# Tuning a nanobody against formate dehydrogenase subunit delta

The surface this nanobody covers is built from helices and a short loop. It offers greasy methionine and aromatic side chains, interspersed with histidines and serines that can form hydrogen bonds. It belongs to the target, formate dehydrogenase subunit delta from Spongiibacteraceae. Nothing here is measured in a lab: every structure and every outcome is a computer prediction.

Target sequence: MTNVTTNTLDSAEHLVRMANSIAENLRHGASSDSDAAQQVAHHLRRFWAGSMKTQLKQYVLAGGQGLSDVARQAIDLIG

Starting nanobody: EVQLVESGGGVVQPGGSLRLSCVASRISESDLPIAWYRQTPGNQRDWLATILSNGETFYADSVKGRFTVSRDNAKNTVYLQMNSLRPEDTALYYCRDFDPDYWGQGTLVTVSS

Here is the predicted structure of the unmutated complex.
Amino acid sequence: MTNVTTNTLDSAEHLVRMANSIAENLRHGASSDSDAAQQVAHHLRRFWAGSMKTQLKQYVLAGGQGLSDVARQAIDLIG
Amino acid sequence: EVQLVESGGGVVQPGGSLRLSCVASRISESDLPIAWYRQTPGNQRDWLATILSNGETFYADSVKGRFTVSRDNAKNTVYLQMNSLRPEDTALYYCRDFDPDYWGQGTLVTVSS
Repeated sequence: MTNVTTNTLDSAEHLVRMANSIAENLRHGASSDSDAAQQVAHHLRRFWAGSMKTQLKQYVLAGGQGLSDVARQAIDLIG
Repeated sequence: EVQLVESGGGVVQPGGSLRLSCVASRISESDLPIAWYRQTPGNQRDWLATILSNGETFYADSVKGRFTVSRDNAKNTVYLQMNSLRPEDTALYYCRDFDPDYWGQGTLVTVSS
């Protein structure tokens, strides 16, 4: 019998979608990608759980597929 | 540590509405994000919505405009208002806390004519 892990947590996928959404919203009012990334980093520091930030950093280290440039820059800025 | 209990599931006809509740039992601080997921048999859990402590909300495209997540921090409760329900919304609905990474037991929603 083949065991299939059907309940594996996939928290990174929705974190990517959330980070991209925040980045797009904040980019609208920013003067540059770098300025937007700073604002996104500030948002992540204030409102995301530590485990969410850790998971997102690990996702970037594994390649960060699907993250926008602004979101990726922001994740680098939070450490 | 947070423990989560979902309620409010039931049987409803297509086009109907339900409000689900997720009560966070106190062990850790309650300012962490809460998300809603659903699962049908044999499939992965699908993310539906997340609410942050500041009230910001995020939705999967499949439910945007029909579902609304909200929170009442005084009651340690997050709600999922589900409107315009369709048979494909039939699923076991879970809330999730991200620290510690906890899921509730789920509440069943059946949308059937």

Residues are numbered sequentially along each chain, not by an antibody scheme.

At the start, the binder's CDR2 loop lies against target Met18, Ser21, Ile22, His43, Phe47 and Trp48. Pro33 in CDR1 rests on target Ala49 and Met52, while Phe98 in CDR3 reaches target His14, Ser51 and Met52. From the framework, Tyr37, Trp47 and Asp61 meet target His14 and Arg17.

Each round mutates the best design so far and is compared with it. Mutations are always in the binder.

## 1. Glu56→Met

With Glu56→Met applied, binding to the target is presumably much reduced. Glu56 in CDR2 lies against target His43 and hydrogen-bonds to it. Methionine has similar reach but is a poor hydrogen-bond partner, so His43 may be left unsatisfied. The variant has no reliable bound structure, and the starting design stays.

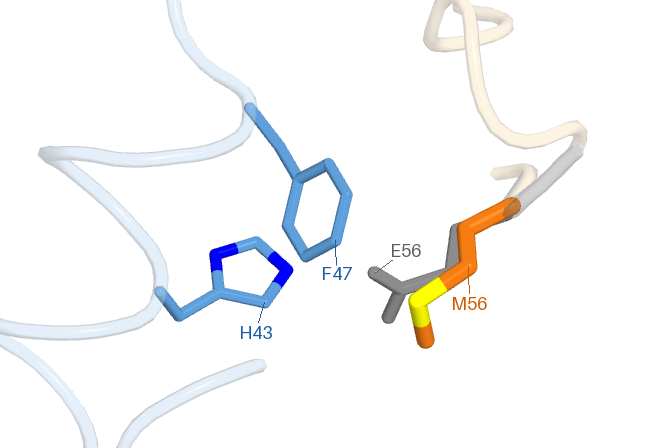
Glu56→Met overlaid on the earlier pose near target His43 and Phe47, with the old side chain gray, the new one orange and target residues blue. Here and below, any dashes link polar atoms that lie close in one sampled model; the text counts only contacts that most of the models share.

## 2. Phe58→Asn, Arg96→Gly, Asp99→Thr, Asp101→Ala

Note on Phe58→Asn, Arg96→Gly, Asp99→Thr and Asp101→Ala: predicted binding drops sharply. Phe58 in CDR2 covers target Met18, Ser21 and Ile22, a mostly nonpolar patch that a small amide would suit poorly. The three CDR3 residues make little or no contact, although replacing them could reshape their loop. No dependable pose emerges, and the set is dropped.

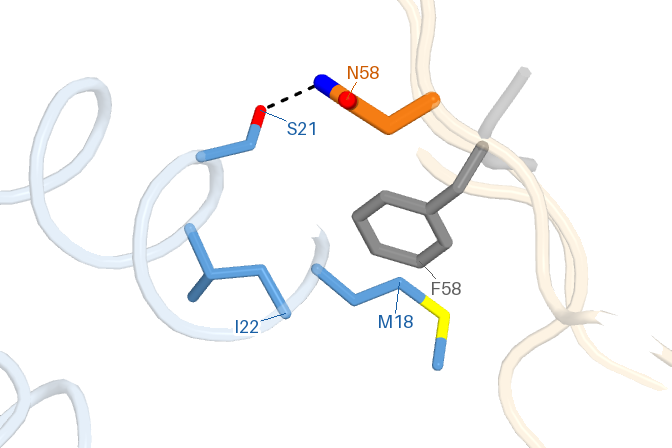
Phe58→Asn beside target Met18, Ser21 and Ile22.

## 3. Leu32→Ile, Leu52→Phe, Phe58→Leu, Phe98→Met

Together, Leu32→Ile, Leu52→Phe, Phe58→Leu and Phe98→Met likely disfavor complex formation. Leu32 has no stable contact, but Leu52 rests on target Trp48, Phe58 covers the Met18 patch, and Phe98 lies against target His14 and Met52. All the replacements are hydrophobic, so shape may matter as much as greasiness. The variant cannot be placed with confidence and is discarded.

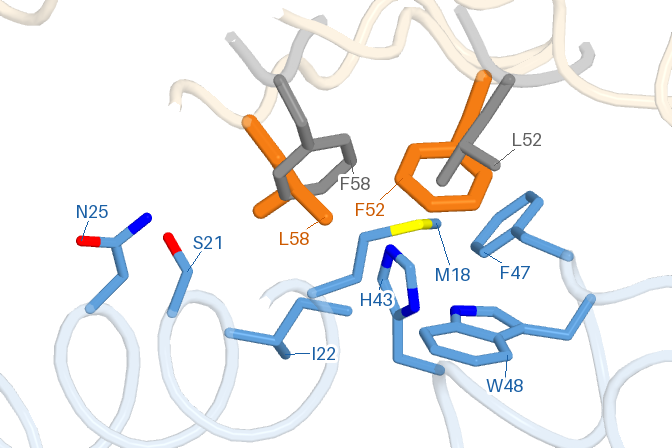
Leu52→Phe and Phe58→Leu among target Met18, Ile22, Phe47 and Trp48.

## 4. Pro33→Val, Asn54→Glu

With Pro33→Val and Asn54→Glu applied, binding is presumably far weaker. Pro33 fits against target Ala49 and Met52, and its ring restrains the CDR1 backbone in a way valine cannot. Asn54 in CDR2 touches target Phe47, where glutamate may be too long. With no trustworthy pose, either mutation could be responsible, and neither is kept.

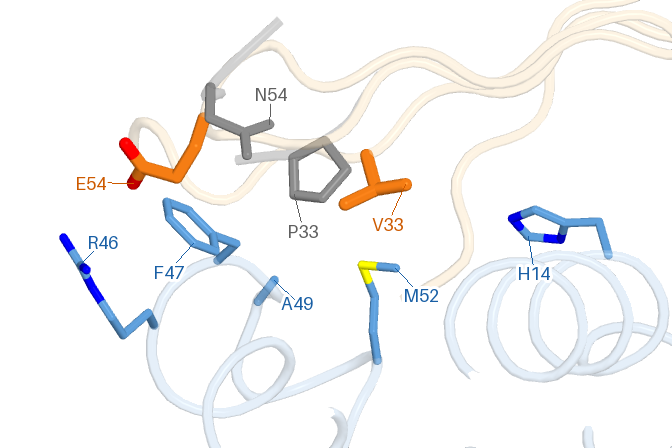
Pro33→Val and Asn54→Glu near target Phe47, Ala49 and Met52.

## 5. Asn54→Tyr, Phe58→Asn

Note on Asn54→Tyr and Phe58→Asn: expected binding falls steeply. The pair adds a ring next to target Phe47 and removes the one covering target Met18, Ser21 and Ile22. Phe58→Asn also appears in round 2, which makes it a suspect, though it is not tested alone. The bound arrangement is uncertain, and the starting design remains.

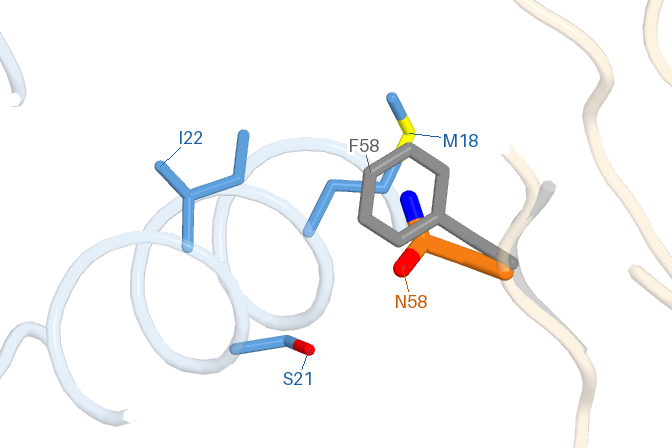
Phe58→Asn superimposed on the earlier pose at target Met18, Ser21 and Ile22.

## 6. Arg96→Leu

Arg96→Leu likely disfavors complex formation. Arg96, at the base of CDR3, only grazes target Ser11 and His14, so its contacts do not explain why the variant lacks a convincing pose. It may help support the loop. Arginine stays.

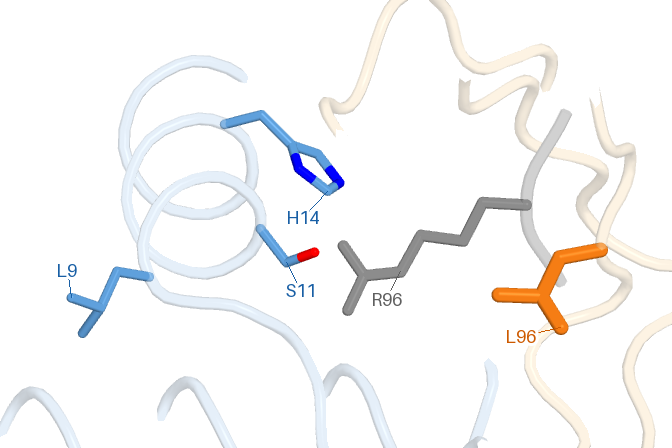
Arg96→Leu near target Leu9, Ser11 and His14.

## 7. Leu52→Met, Glu56→Ile

With Leu52→Met and Glu56→Ile applied, binding is presumably reduced. A more flexible chain replaces the leucine on target Trp48, while isoleucine cannot keep the hydrogen bond to target His43. As in round 1, that histidine may be left without a polar partner. No clear binding mode is found, and both mutations are set aside.

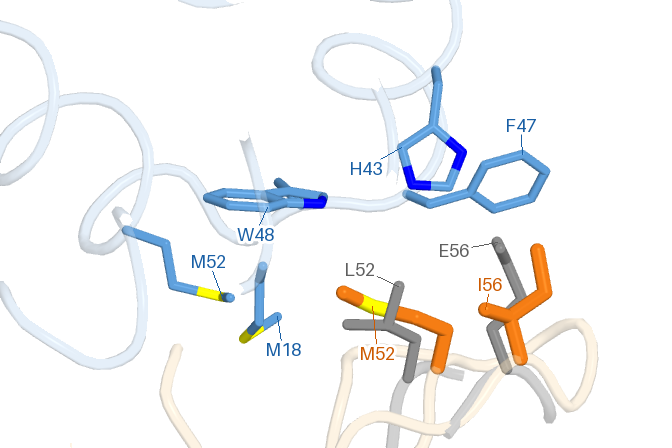
Leu52→Met and Glu56→Ile around target Met18, His43 and Trp48.

## 8. Leu52→Phe, Ser53→Trp, Phe58→Trp, Arg96→Gly

Note on Leu52→Phe, Ser53→Trp, Phe58→Trp and Arg96→Gly: predicted binding goes down. Three CDR2 side chains grow at once, at positions facing target Trp48, Phe47 and the Met18 patch, while glycine may loosen CDR3. Crowding is plausible, but the pose is too uncertain to show it. The starting design stands.

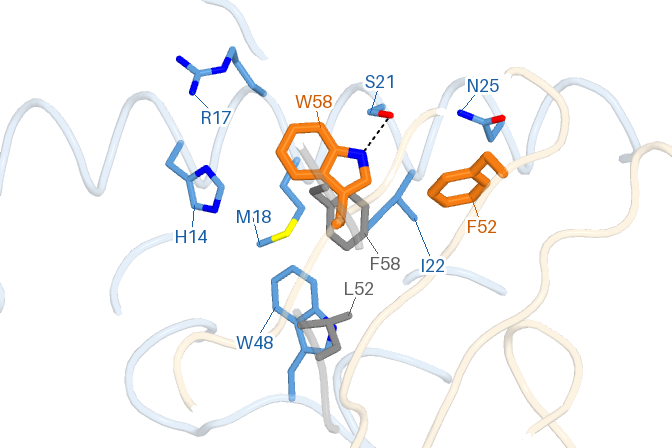
Phe58→Trp and Leu52→Phe beside target Met18, Ser21, Ile22 and Trp48.

## 9. Leu52→Asn, Phe58→Tyr

Leu52→Asn with Phe58→Tyr likely disfavors complex formation strongly. Both add polar groups at greasy contacts: an amide against target Trp48 and a hydroxyl near target Met18 and Ile22. Burying such groups without hydrogen-bond partners is costly, which may explain the absence of a reliable complex. Neither is retained.

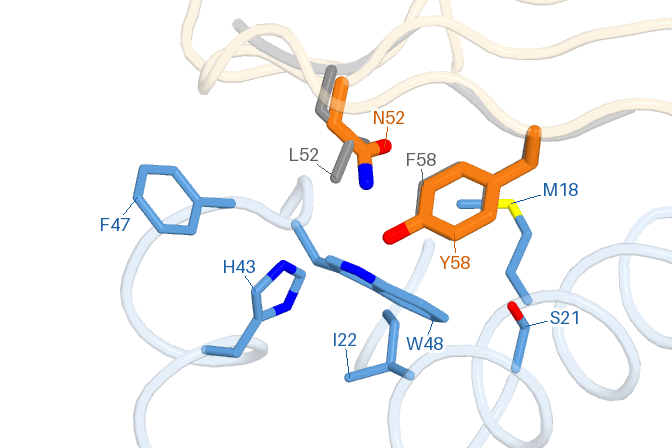
Phe58→Tyr and Leu52→Asn laid over the earlier pose near target Met18, Ile22 and Trp48.

## 10. Asn54→Asp, Phe98→Tyr

With Asn54→Asp and Phe98→Tyr applied, binding is presumably enhanced. Asp54 is nearly the same shape as asparagine and still touches target Phe47. Tyr98 keeps the ring against target His14 and Met52, as well as the backbone hydrogen bond to target Ser51, and adds a hydrogen bond to His14.

That new bond is an appealing explanation, since it comes without sacrificing the old packing, but the two mutations are not tested separately. Both carry forward in the new best design so far.

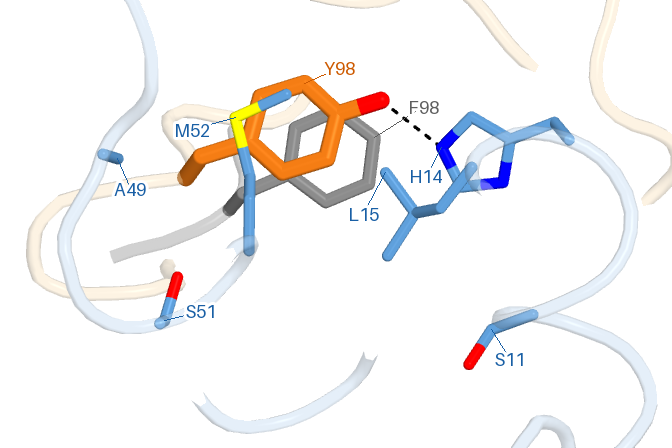
Phe98→Tyr among target His14, Leu15, Ser51 and Met52.

## 11. Leu52→Phe

Note on Leu52→Phe: predicted binding falls a long way. Leu52 now nestles against target Met18 as well as Trp48. Phenylalanine seems chemically suited to those neighbors, yet the variant yields no dependable pose. The contacts do not say why; the ring may not fit with the binder's loops as they stand. The round 10 design remains.

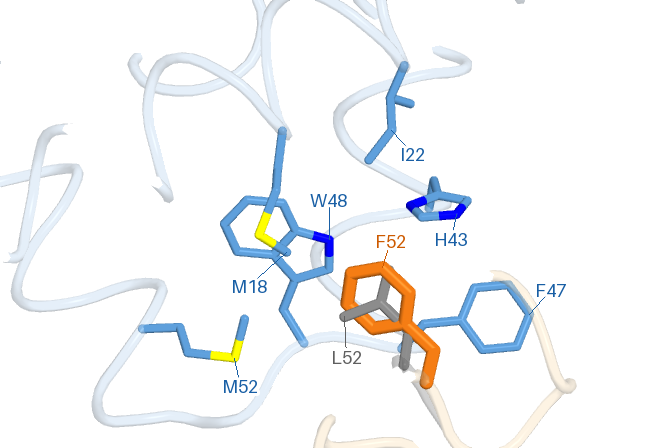
Leu52→Phe overlaid on the earlier pose near target Met18, Phe47, Trp48 and Met52.

## 12. Phe58→Ile, Tyr98→His

Phe58→Ile with Tyr98→His likely disfavors complex formation by a wide margin. Isoleucine offers less surface to target Met18, Ser21 and Ile22. Histidine is shorter and more polar than tyrosine, so it may struggle both to bond with target His14 and to cover Met52. The pose is unresolved, and the pair is rejected.

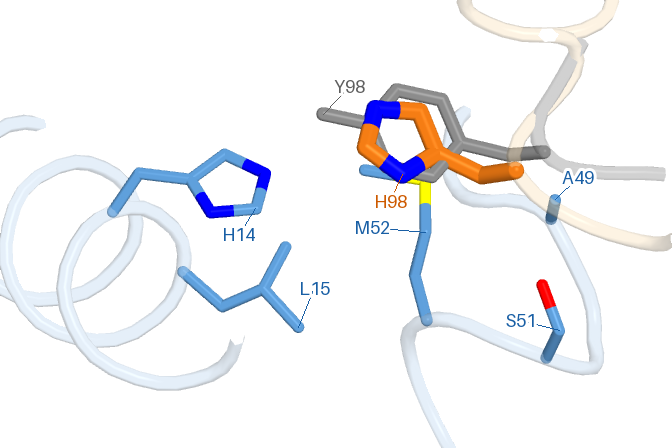
Tyr98→His placed on the earlier pose beside target His14, Ser51 and Met52.

## 13. Ser53→Thr, Tyr98→Ile

With Ser53→Thr and Tyr98→Ile applied, binding is presumably much reduced. In the best design so far, Ser53 hydrogen-bonds to the backbone of target Phe47; threonine keeps the hydroxyl but adds a methyl group. Isoleucine gives up both the ring and the hydroxyl that Tyr98 presents to target His14, probably the greater disturbance. No credible complex results, and neither mutation is kept.

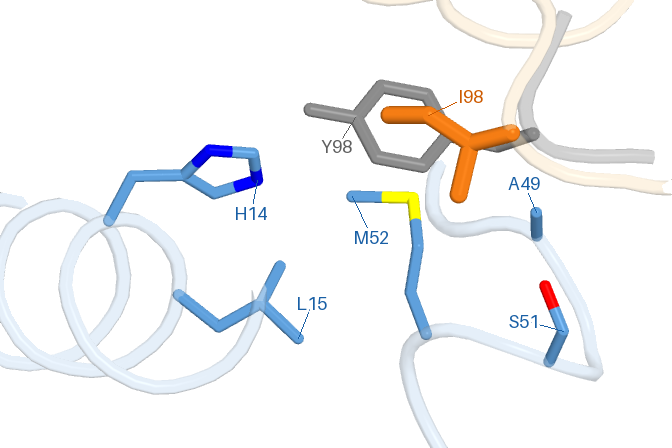
Tyr98→Ile near target His14, Leu15 and Met52.

## 14. Glu56→Met

Note on Glu56→Met: predicted binding goes up. Met56 still lies against target His43 but loses glutamate's hydrogen bond, and binder Asp54 now bonds to His43 instead.

The same mutation fares badly in round 1, when position 54 holds asparagine and position 98 phenylalanine. A reasonable inference is that Asp54 can take over the polar role, freeing position 56 for nonpolar packing. Removing one of two nearby negative charges may also help. Met56 joins the best design so far.

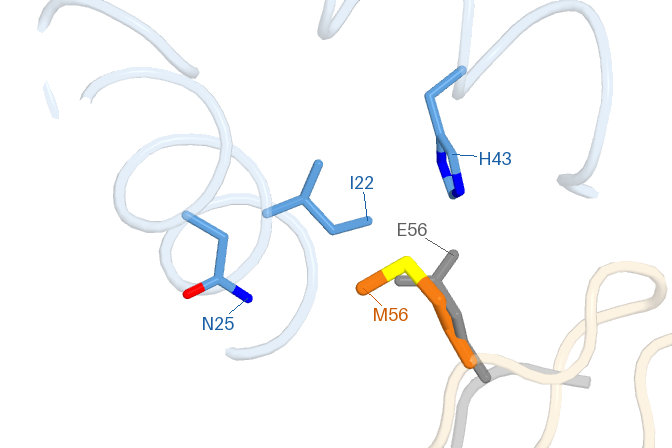
Glu56→Met next to target Ile22, Asn25 and His43.

## 15. Phe58→Tyr, Asp99→His

Phe58→Tyr with Asp99→His likely disfavors complex formation heavily. Tyr58 preserves the contacts with target Met18, Ser21 and Ile22. Asp99, by now, sits against target Ala49 and Ser51 and hydrogen-bonds to the backbone of Gly50 and Ser51, whereas His99 only brushes Ala49 and Ser51. Binder Met56 also loses its contact with target His43.

A small carboxylate is well suited to accepting hydrogen bonds from backbone amides, so losing it plausibly accounts for part of the drop. The round 14 design stays.

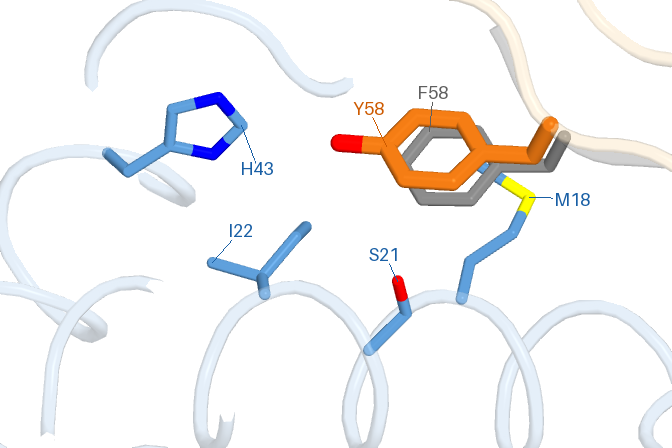
Phe58→Tyr beside target Met18, Ser21, Ile22 and His43.

## 16. Asp31→Asn, Ser53→Thr, Tyr98→Phe, Asp99→Leu

With Asp31→Asn, Ser53→Thr, Tyr98→Phe and Asp99→Leu applied, binding is presumably far weaker. Asp31 has no lasting contact, and Ser53 now only skims target Phe47. The CDR3 mutations look more consequential, removing the groups that bond to target His14 and to the Gly50–Ser51 backbone. The variant has no well-defined pose and is dropped.

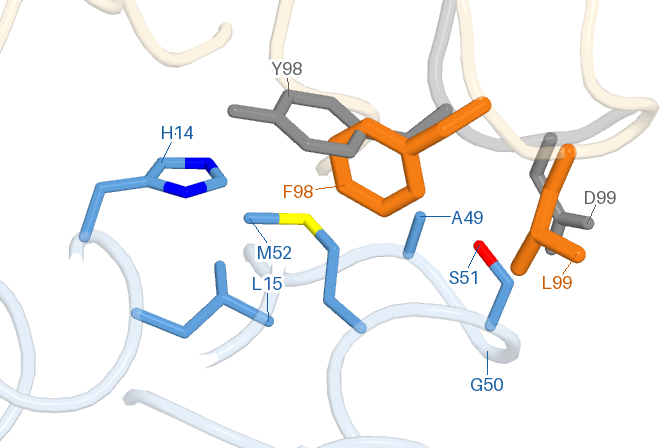
Tyr98→Phe and Asp99→Leu superimposed on the earlier pose near target His14, Gly50, Ser51 and Met52.

## 17. Thr50→Leu, Asp54→Trp

Note on Thr50→Leu and Asp54→Trp: expected binding drops sharply. Thr50 in CDR2 already touches target Met18, and a larger leucine may crowd it. Tryptophan adds bulk beside target Phe47 and removes the carboxylate that bonds to His43, a role Met56 is ill equipped to fill. The complex cannot be modelled reliably, and both are discarded.

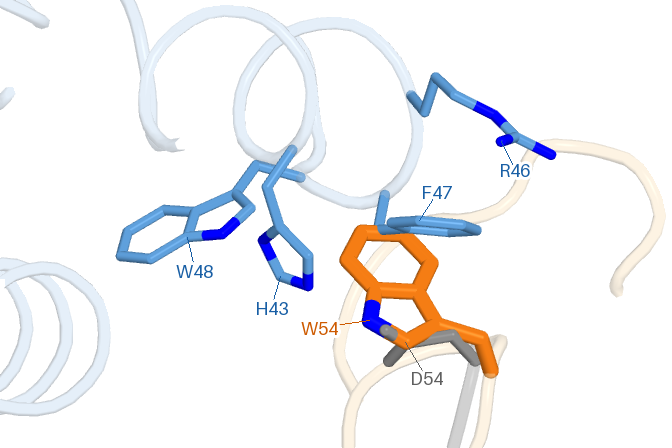
Asp54→Trp laid over the earlier pose among target His43, Arg46, Phe47 and Trp48.

## 18. Phe58→Tyr, Asp99→Ile

Phe58→Tyr with Asp99→Ile likely disfavors complex formation strongly. As in round 15, a hydroxyl is added at the target's Met18 patch, and the side chain that bonds to its Gly50–Ser51 backbone is lost. Isoleucine has no polar group to offer there, and this time no clear pose survives. The round 14 design remains.

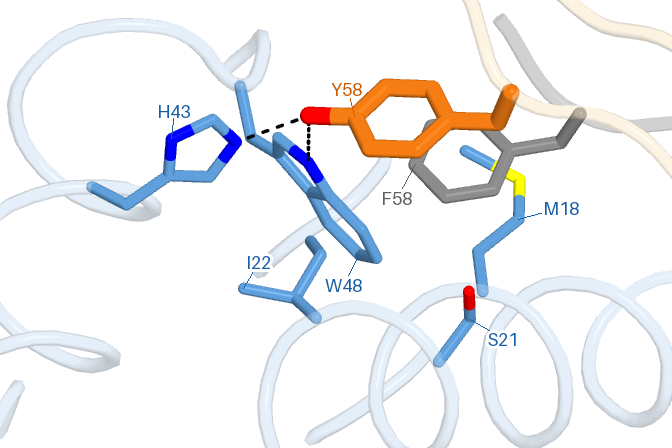
Phe58→Tyr near target Met18, Ser21 and Ile22.

## 19. Ser28→Ile, Glu29→Asp, Leu52→Phe, Pro100→Asn

With Ser28→Ile, Glu29→Asp, Leu52→Phe and Pro100→Asn applied, binding is presumably enhanced. Positions 28 and 29 in CDR1 and 100 in CDR3 make no stable target contact before or after. Phe52 keeps leucine's contacts with target Met18 and Trp48 and extends to His43, Phe47 and Met52, apparently filling a largely hydrophobic hollow more completely.

Yet Leu52→Phe alone is strongly unfavorable in round 11. Met56, or the three accompanying mutations, may let the loops accommodate the ring, so Phe52 cannot take sole credit. All four are kept.

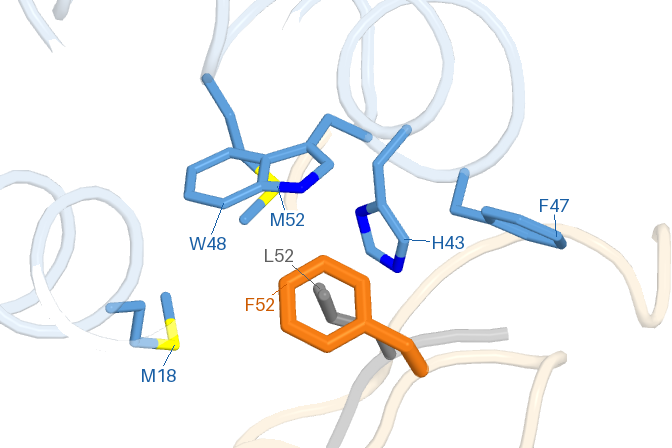
Leu52→Phe surrounded by target Met18, His43, Phe47, Trp48 and Met52.

## The resulting design

The round 19 design is the best overall, with a confidently modelled interface and far better predicted binding than the start. It carries Ser28→Ile, Glu29→Asp, Leu52→Phe, Asn54→Asp, Glu56→Met, Phe98→Tyr and Pro100→Asn.

Final nanobody: EVQLVESGGGVVQPGGSLRLSCVASRIIDSDLPIAWYRQTPGNQRDWLATIFSDGMTFYADSVKGRFTVSRDNAKNTVYLQMNSLRPEDTALYYCRDYDNDYWGQGTLVTVSS

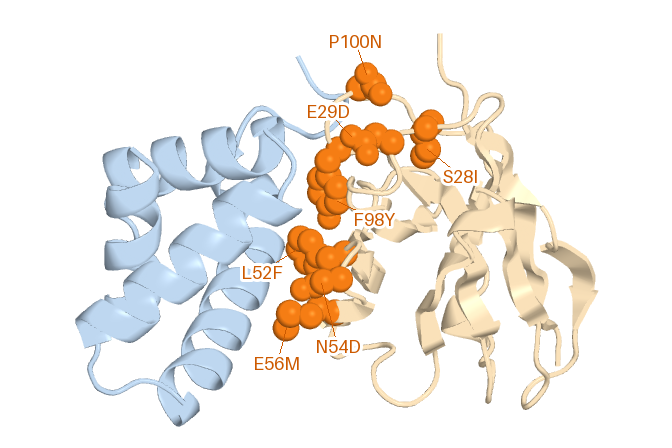
The whole final complex, with the target pale blue, the binder pale orange and side chains that differ from the start as orange spheres.

## What this target wants from a binder

The predictions favor a hydrophobic center. Binder Phe58 covers target Met18, Ser21 and Ile22, and Phe52, in the right surroundings, spans target Met18, His43, Phe47, Trp48 and Met52. Met56 adds packing on target Ile22 and His43. Compact Pro33 and Thr50 fit against target Ala49/Met52 and Met18 respectively, and framework Trp47 rests on target His14.

Around that center, they favor three polar anchors: a short carboxylate at binder position 54 for target His43, a tyrosine at 98 for target His14, and an aspartate at 99 for the target's Gly50–Ser51 backbone.

They argue against stripping those anchors, enlarging position 54, replacing Arg96, or exchanging Phe58 even for a similar residue, although most of this evidence comes from combined mutations. Methionine at 56 is favored only in designs where Asp54 is there to partner target His43. Like phenylalanine at 52, it shows that a side chain's predicted value depends on the rest of the binder.